# Side-chain swaps in a nanobody against a CRP/FNR family regulator

A surface that mixes charged and nonpolar side chains poses a chemical problem: a binder must cover the nonpolar patches while leaving nearby charges either paired or in water. The site here, a largely helical face of a CRP/FNR family anaerobic transcriptional regulator from Pseudomonadaceae, is such a surface, and the binder is a 126-residue nanobody (VHH).

Target sequence: MSTTIPLRRVAEPHCNECSLVSLCLPTELTDNELIQVDQIITHGRTLQPGDVLFRQGEPALSVFALRSGSLKSVAVTEKGQEQITAFYLPGEMVGLSASEGEEYPVTTTALDTSAVCEVSFARLDNLSSHLPTLRRHFLKLMSREIRDSQQMMLLLSKKTAEQRLATFLLDLSARHRTRGYSATSFRLAMSRHDIADYLGLAVETVSRVLTRFSQADLLVVDGKQIDFNIAPGDFYARVEELF

Starting nanobody: QVQLQESGGGLVQAGGSLRLSCAASERSSDLSVMGWFRQGPGKEREFAAAIELSDGNTYYADSVKGRFTISRDNDKNTVYLQMNSLKPDDTAVYYCAATRMLWEDLISDAEFYHYWGQGTQVTVSS

Here is the predicted structure of the unmutated complex.
Amino acid sequence: MSTTIPLRRVAEPHCNECSLVSLCLPTELTDNELIQVDQIITHGRTLQPGDVLFRQGEPALSVFALRSGSLKSVAVTEKGQEQITAFYLPGEMVGLSASEGEEYPVTTTALDTSAVCEVSFARLDNLSSHLPTLRRHFLKLMSREIRDSQQMMLLLSKKTAEQRLATFLLDLSARHRTRGYSATSFRLAMSRHDIADYLGLAVETVSRVLTRFSQADLLVVDGKQIDFNIAPGDFYARVEELF
Amino acid sequence: QVQLQESGGGLVQAGGSLRLSCAASERSSDLSVMGWFRQGPGKEREFAAAIELSDGNTYYADSVKGRFTISRDNDKNTVYLQMNSLKPDDTAVYYCAATRMLWEDLISDAEFYHYWGQGTQVTVSS
Repeated sequence: MSTTIPLRRVAEPHCNECSLVSLCLPTELTDNELIQVDQIITHGRTLQPGDVLFRQGEPALSVFALRSGSLKSVAVTEKGQEQITAFYLPGEMVGLSASEGEEYPVTTTALDTSAVCEVSFARLDNLSSHLPTLRRHFLKLMSREIRDSQQMMLLLSKKTAEQRLATFLLDLSARHRTRGYSATSFRLAMSRHDIADYLGLAVETVSRVLTRFSQADLLVVDGKQIDFNIAPGDFYARVEELF
Repeated sequence: QVQLQESGGGLVQAGGSLRLSCAASERSSDLSVMGWFRQGPGKEREFAAAIELSDGNTYYADSVKGRFTISRDNDKNTVYLQMNSLKPDDTAVYYCAATRMLWEDLISDAEFYHYWGQGTQVTVSS
């Protein structure tokens, strides 16, 4: 008999001890309210690179918060064609594109060793009906998902390869800054192939555009390491001027 | 190129009011956010207020909340900062800033703004 399931759980910090709590939950929660939220969270779930958090077509029972590592989501057509729909960083909520009684519309997998917090939709719905601040917070998160999808539609329909890649790198820069990481020096969690899939570009195009950015002294690229040579706020405008 | 021009600065007594304006040099449908940063004598530049140009959402530093109101004129690419109940601590050069990309969580981070005005002096006497 093969046993591939981990036999022990790693003790994980509760929300009141989590350095990412301000990204996942509203800061207006009282200490008692935070305890109530913590009571409906399952801590301690870990994933290895390539592990599946949830599959497209599975009943949507839970939403997740990424505590460490990184994830990607992929939609697959009936003919097996794949499209990456999102990448996730620590502190971000995962699974918001489905509700209780629906199926997940995407498969989400770990890009590297990851840890997640899990909350059932049923428990979240019940608690949020008694905590207006929590309910409003999740409405805001869903509104952000809609806005991000609208921006992605504009990117894929209106932007050049250079503009698409610049937007992607700047989005990652901003997301790193929000987590207290460097906005100008960071390591990509995903491959060039994954970036190309996400941006609707050929892999060769992604590599060519990165080379053009480097030759224009806008950034230094070393494998997955990205270092901006100019301020993030200037990067997009400079790309538009040059390309 | 978008150029930002501030106006409305000056000298005012404590408790008084001023209204700052910032005009973008051309219709700029690509701008997402316009706002105001300020730098007092011997201090670092700090966020004061910002507005999202598409839906009008506003943001304020705690130090000015309730006293300052940011608004926009959709037809003229102009934003206004109404400053009421002014204090000597409000004395600063006020800079208009703008960006094409929306980072809601970083609305107060000057590093993510690309376009900057030359600044207008506001002096609040006691």

Numbering runs sequentially along each chain and follows no antibody scheme. Each round applies one or more swaps to the baseline, the best design so far. All structures and binding changes are computational predictions, not measurements.

## Round 1: E52W, M101S and D105L

Together, E52W in CDR2 and M101S and D105L in CDR3 are predicted to weaken binding greatly. In the baseline, the binder's Glu52 and Asp105 form salt bridges with target Arg147 and Arg144, respectively, while its Met101 lies against target Thr167, Leu170 and Tyr236. The variant cannot be placed reliably. Losing two acids and a nonpolar side chain plausibly hurts, but no single swap can be blamed, and the starting design remains the baseline.

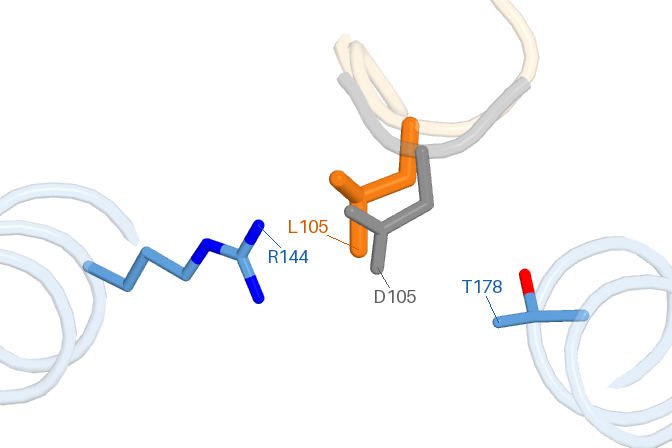
D105L near target Arg144 and Thr178, with the variant laid onto the earlier pose, the old side chain gray, the new one orange and target residues blue. The close-ups each come from a single predicted structure, whose polar contacts are dashed; a bond that most other predictions lack is treated as absent in the text.

## Round 2: L102V

L102V ranks worse and is dropped. Binder Leu102 rests against target Arg147, whose side chain offers a nonpolar stretch below its charged tip. The shorter, beta-branched valine may not reach it, although the variant's pose is too uncertain to confirm this.

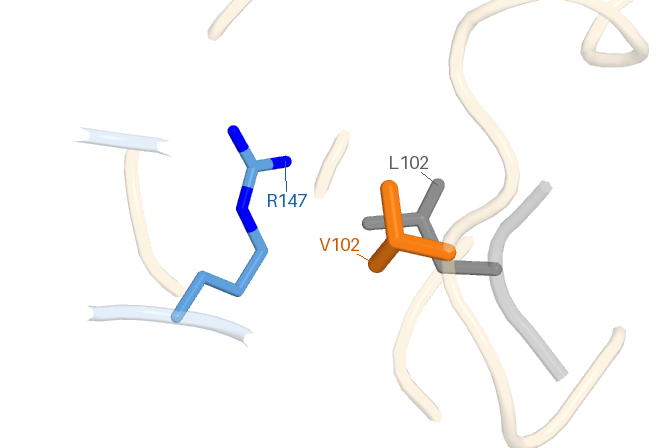
L102V beside target Arg147.

## Round 3: M101W, D105M and E111F

With M101W, D105M and E111F, computed binding stays about level. Binder Trp101 still touches target Thr167 and Leu170, but not Tyr236. Binder Met105 gives up the salt bridge to target Arg144 and contacts Leu23 and Thr178, and the neighboring binder Glu104 also loses its bridge to Arg144.

At binder position 111, a salt bridge to target Arg177 and a backbone hydrogen bond to Gly233 give way to packing against Arg177, Ala231 and Pro232. New nonpolar contacts may roughly offset the lost polar ones. The baseline stands.

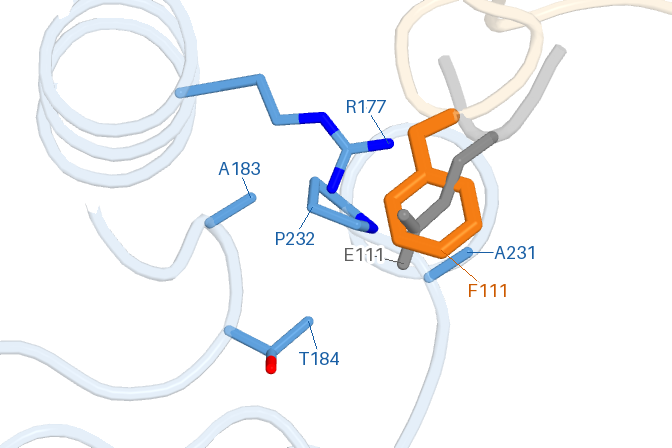
E111F among target Arg177, Ala183, Thr184, Ala231 and Pro232.

## Round 4: R100K

R100K ranks about the same and is not adopted. Lysine preserves both the positive charge and the salt bridge to target Glu240, which probably explains the tie. Elsewhere, binder Glu104 loses its bridge to target Lys140 at no evident cost.

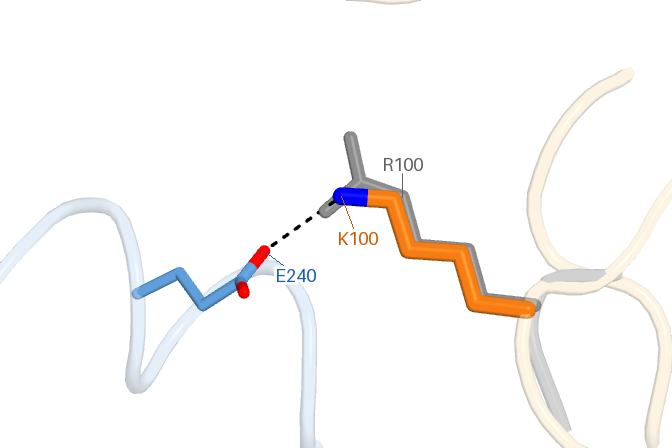
R100K next to target Glu240.

## Round 5: F112L

F112L gives a much poorer predicted binder and is discarded. The ring of binder Phe112 sits among target Ser173, Ala174, Arg177, Ala183 and Pro232, whereas the leucine variant has no dependable pose. Leucine is also nonpolar, so the size and flat shape of the ring appear to matter.

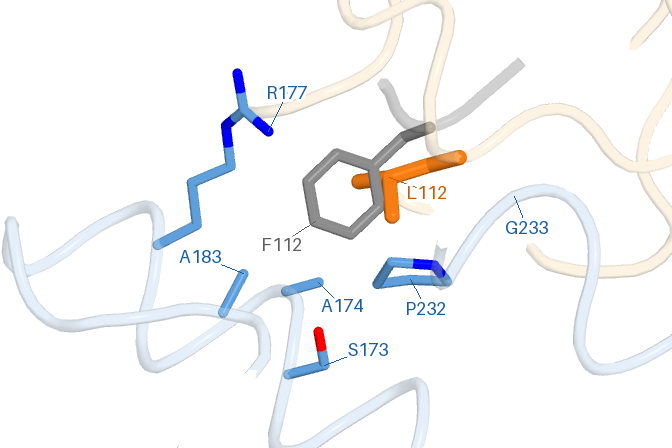
F112L surrounded by target Ser173, Ala174, Arg177, Ala183 and Pro232.

## Round 6: R100H, L102Q and H114K

After R100H, L102Q and H114K, computed binding goes down sharply. The original residues pair with target Glu240, lean on Arg147 and touch Gly233, respectively. No trustworthy complex emerges for the variant. Putting polar glutamine at a nonpolar contact could contribute, but the three effects cannot be separated, and none of the swaps is kept.

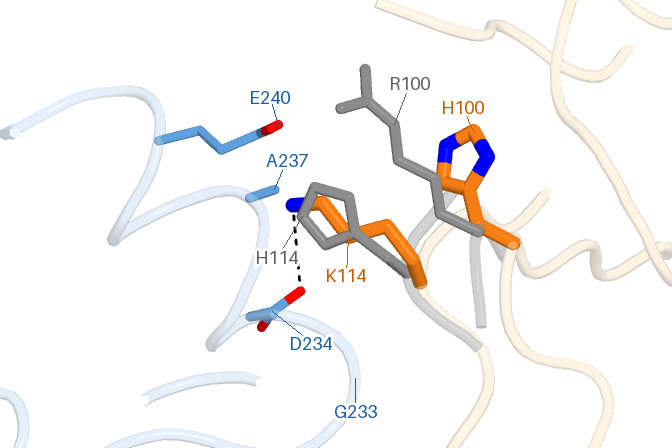
H114K and R100H with target Gly233, Asp234, Ala237 and Glu240.

## Round 7: M101L, F112W and H114I

The combination of M101L, F112W and H114I is predicted to strengthen binding and becomes the baseline. Binder Leu101 keeps only target Leu170 from methionine's contacts. Binder Trp112 retains the partners of phenylalanine and adds Leu170, while Ile114 trades target Gly233 for Tyr236 and Ala237.

Nearby, binder Arg100 gains contact with target Tyr236, and binder Glu111 loses its salt bridge to Arg177. Better coverage of nonpolar surface is a reasonable explanation, though this round cannot credit any one swap.

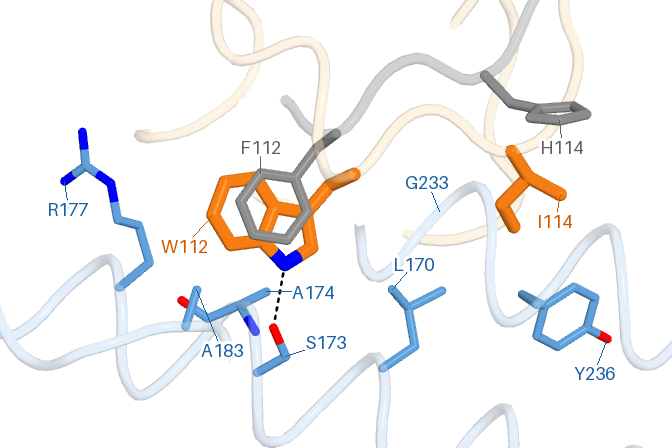
F112W and H114I near target Leu170, Ala174, Arg177, Gly233 and Tyr236.

## Round 8: W112F

The reversal W112F ranks far better and is carried forward. Binder Phe112 touches the same target residues as tryptophan, including Leu170, and binder Glu111 regains its salt bridge to target Arg177. The smaller ring probably fills the site without disturbing that pair. The baseline now differs from the start only by M101L and H114I, so these two jointly account for the predicted gain so far.

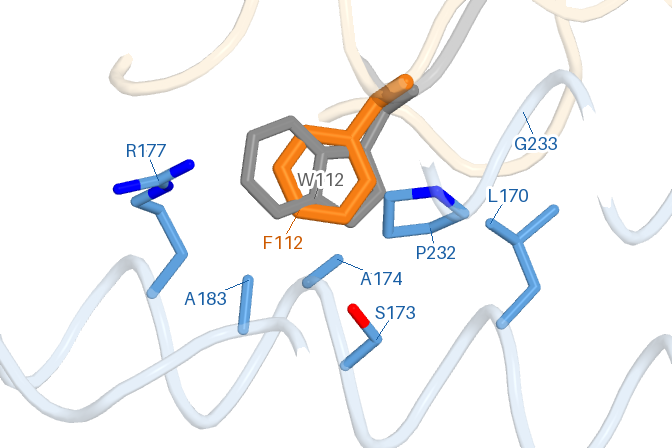
W112F among target Leu170, Ser173, Ala174, Arg177, Ala183 and Pro232.

## Round 9: Y115H

Y115H sends computed binding steeply down, so tyrosine stays. Binder Tyr115 lies against target Glu240 and hydrogen-bonds to it, while histidine finds no lasting partner. The pose shifts, separating binder Arg100, Leu101 and Glu104 from target Tyr236, Gln151 and Lys140, respectively. Tyrosine's longer reach and hydroxyl group may help hold the loop in place.

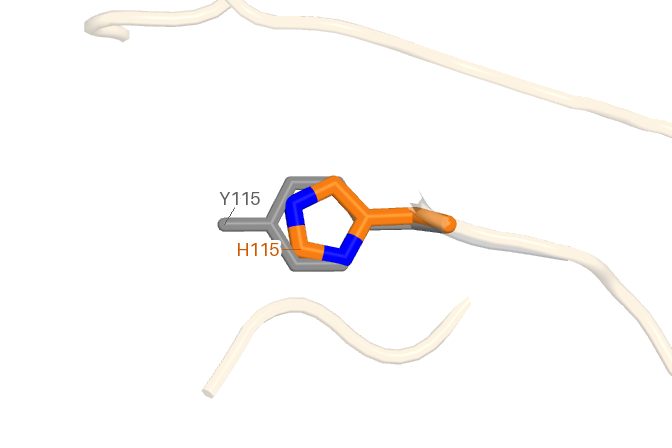
Y115H, with the old binder laid onto the new pose and no target residue close enough to draw.

## Round 10: L106F

L106F ranks far worse and is set aside. Binder Leu106 fits against target Ala174 and Arg177, but Phe106 meets Glu204 and Ser207 in a shifted pose. Binder Glu104 loses its bridges to target Lys140 and Arg144, and binder Arg100 moves away from the like charge of target Lys159. The ring is probably too bulky for the space that leucine occupies.

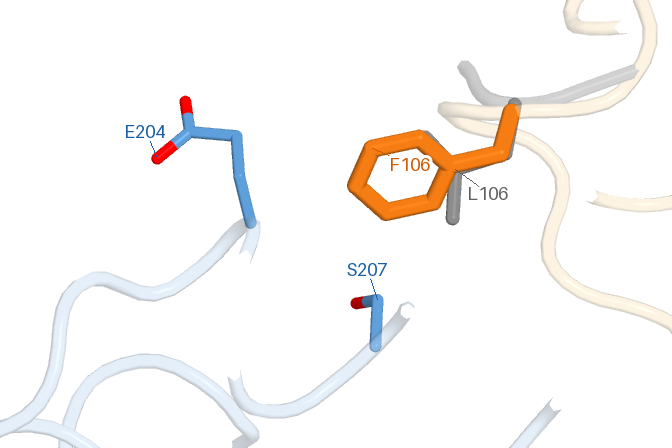
L106F near target Glu204 and Ser207, with the old binder laid onto the new pose.

## Round 11: L106I, E111T and Y113L

Combining L106I, E111T and Y113L yields a far poorer predicted binder, leaving the baseline unchanged. Isoleucine alters the shape presented to target Ala174 and Arg177. Threonine lacks the charge that binder Glu111 pairs with Arg177, and binder Tyr113 only grazes target Gly233 and Asp234. Without a reliable pose for the variant, the share of each swap is unknown.

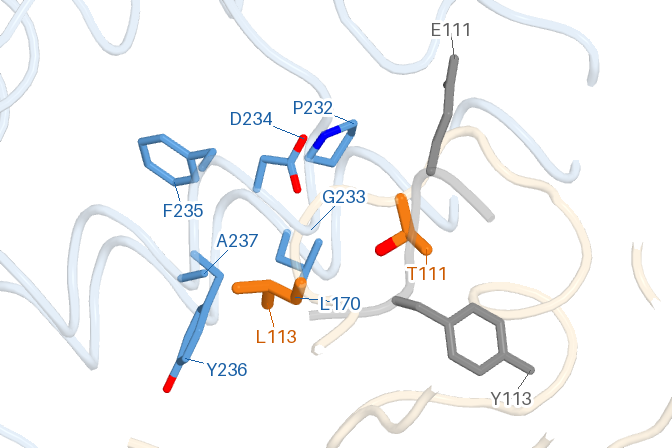
E111T and Y113L near target Leu170 and Pro232 through Ala237, with the variant laid onto the earlier pose.

## Round 12: E104R

E104R leaves predicted binding essentially unchanged and is not retained. Binder Glu104 bridges to target Lys140 and Arg144, whereas arginine makes no consistent contact. The lost contacts do not explain the tie, unless these salt bridges add little once the cost of displacing water is paid.

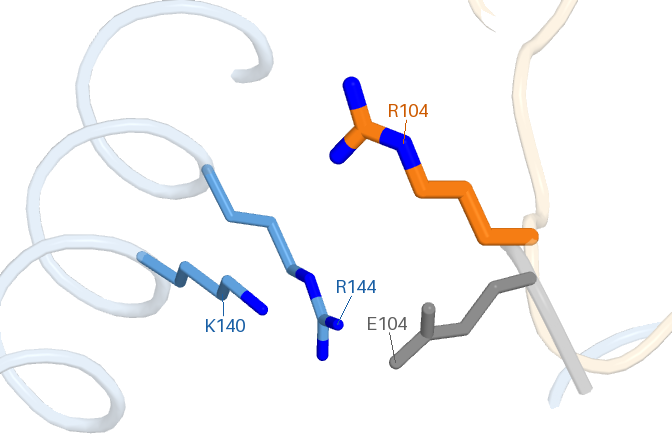
E104R with target Lys140 and Arg144.

## Round 13: R100V

With R100V, computed binding goes up, and the swap joins the baseline. By this stage, binder Arg100 touches target Tyr236 but also lies close to the positive Lys159. Valine keeps the tyrosine contact and presumably relieves the repulsion, which a lysine would not do. In addition, binder Trp103 gains a hydrogen bond to target Asp171, and binder Ile114 reaches Gly233.

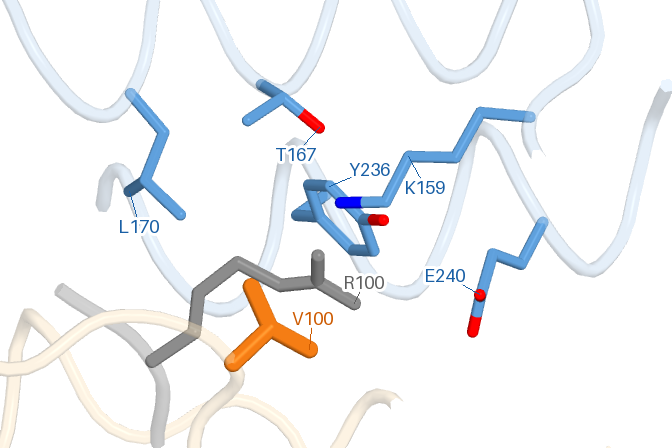
R100V among target Lys159, Thr167, Leu170, Tyr236 and Glu240.

## Round 14: F112L

On this baseline, F112L is again predicted to weaken binding severely and is rejected. Binder Phe112 contacts target Leu170, Ser173, Ala174, Arg177 and Pro232, and with leucine the nanobody cannot be positioned with confidence. The same result in two backgrounds supports a specific need for the ring.

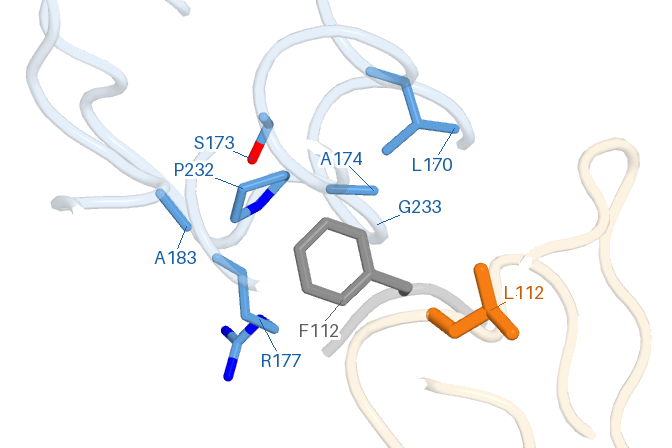
F112L with target Leu170, Ser173, Ala174, Arg177 and Pro232.

## What the target asks of a binder

The best design is that of round 13, carrying R100V, M101L and H114I. It ranks far better than the start, and its interface is predicted with confidence.

Final nanobody: QVQLQESGGGLVQAGGSLRLSCAASERSSDLSVMGWFRQGPGKEREFAAAIELSDGNTYYADSVKGRFTISRDNDKNTVYLQMNSLKPDDTAVYYCAATVLLWEDLISDAEFYIYWGQGTQVTVSS

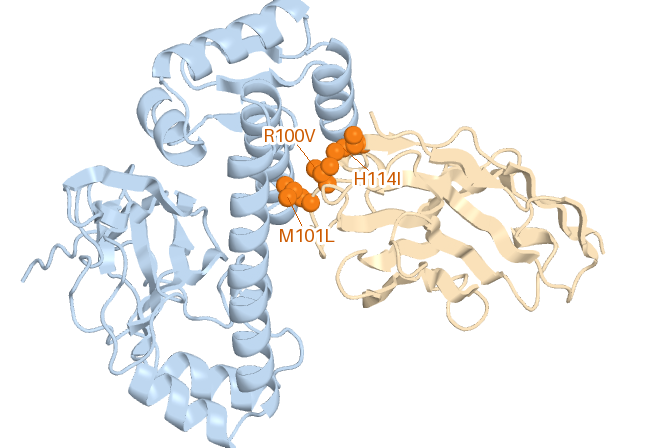
The whole final complex, with the target pale blue, the binder pale orange and side chains that differ from the start as orange spheres.

The predictions favor a CDR3 with closely fitted nonpolar and aromatic side chains. Single swaps support phenylalanine at binder position 112 over both leucine and tryptophan, leucine at 106 against target Ala174 and Arg177, leucine at 102 along Arg147, and tyrosine at 115 bonded to Glu240. Near target Tyr236, uncharged valine is preferred at binder position 100, while Leu101 and Ile114 are supported only as a pair.

Binder Trp103 covers target Leu170, Asp171 and Ala174, and binder Asp109 and Glu111 pair with Arg177, although none of the three is tested alone. Not every salt bridge appears necessary, since binder position 104 tolerates charge reversal. The predictions argue against extra bulk at 106 or 112, smaller side chains at 102, 112 or 115, and a positive charge close to target Lys159.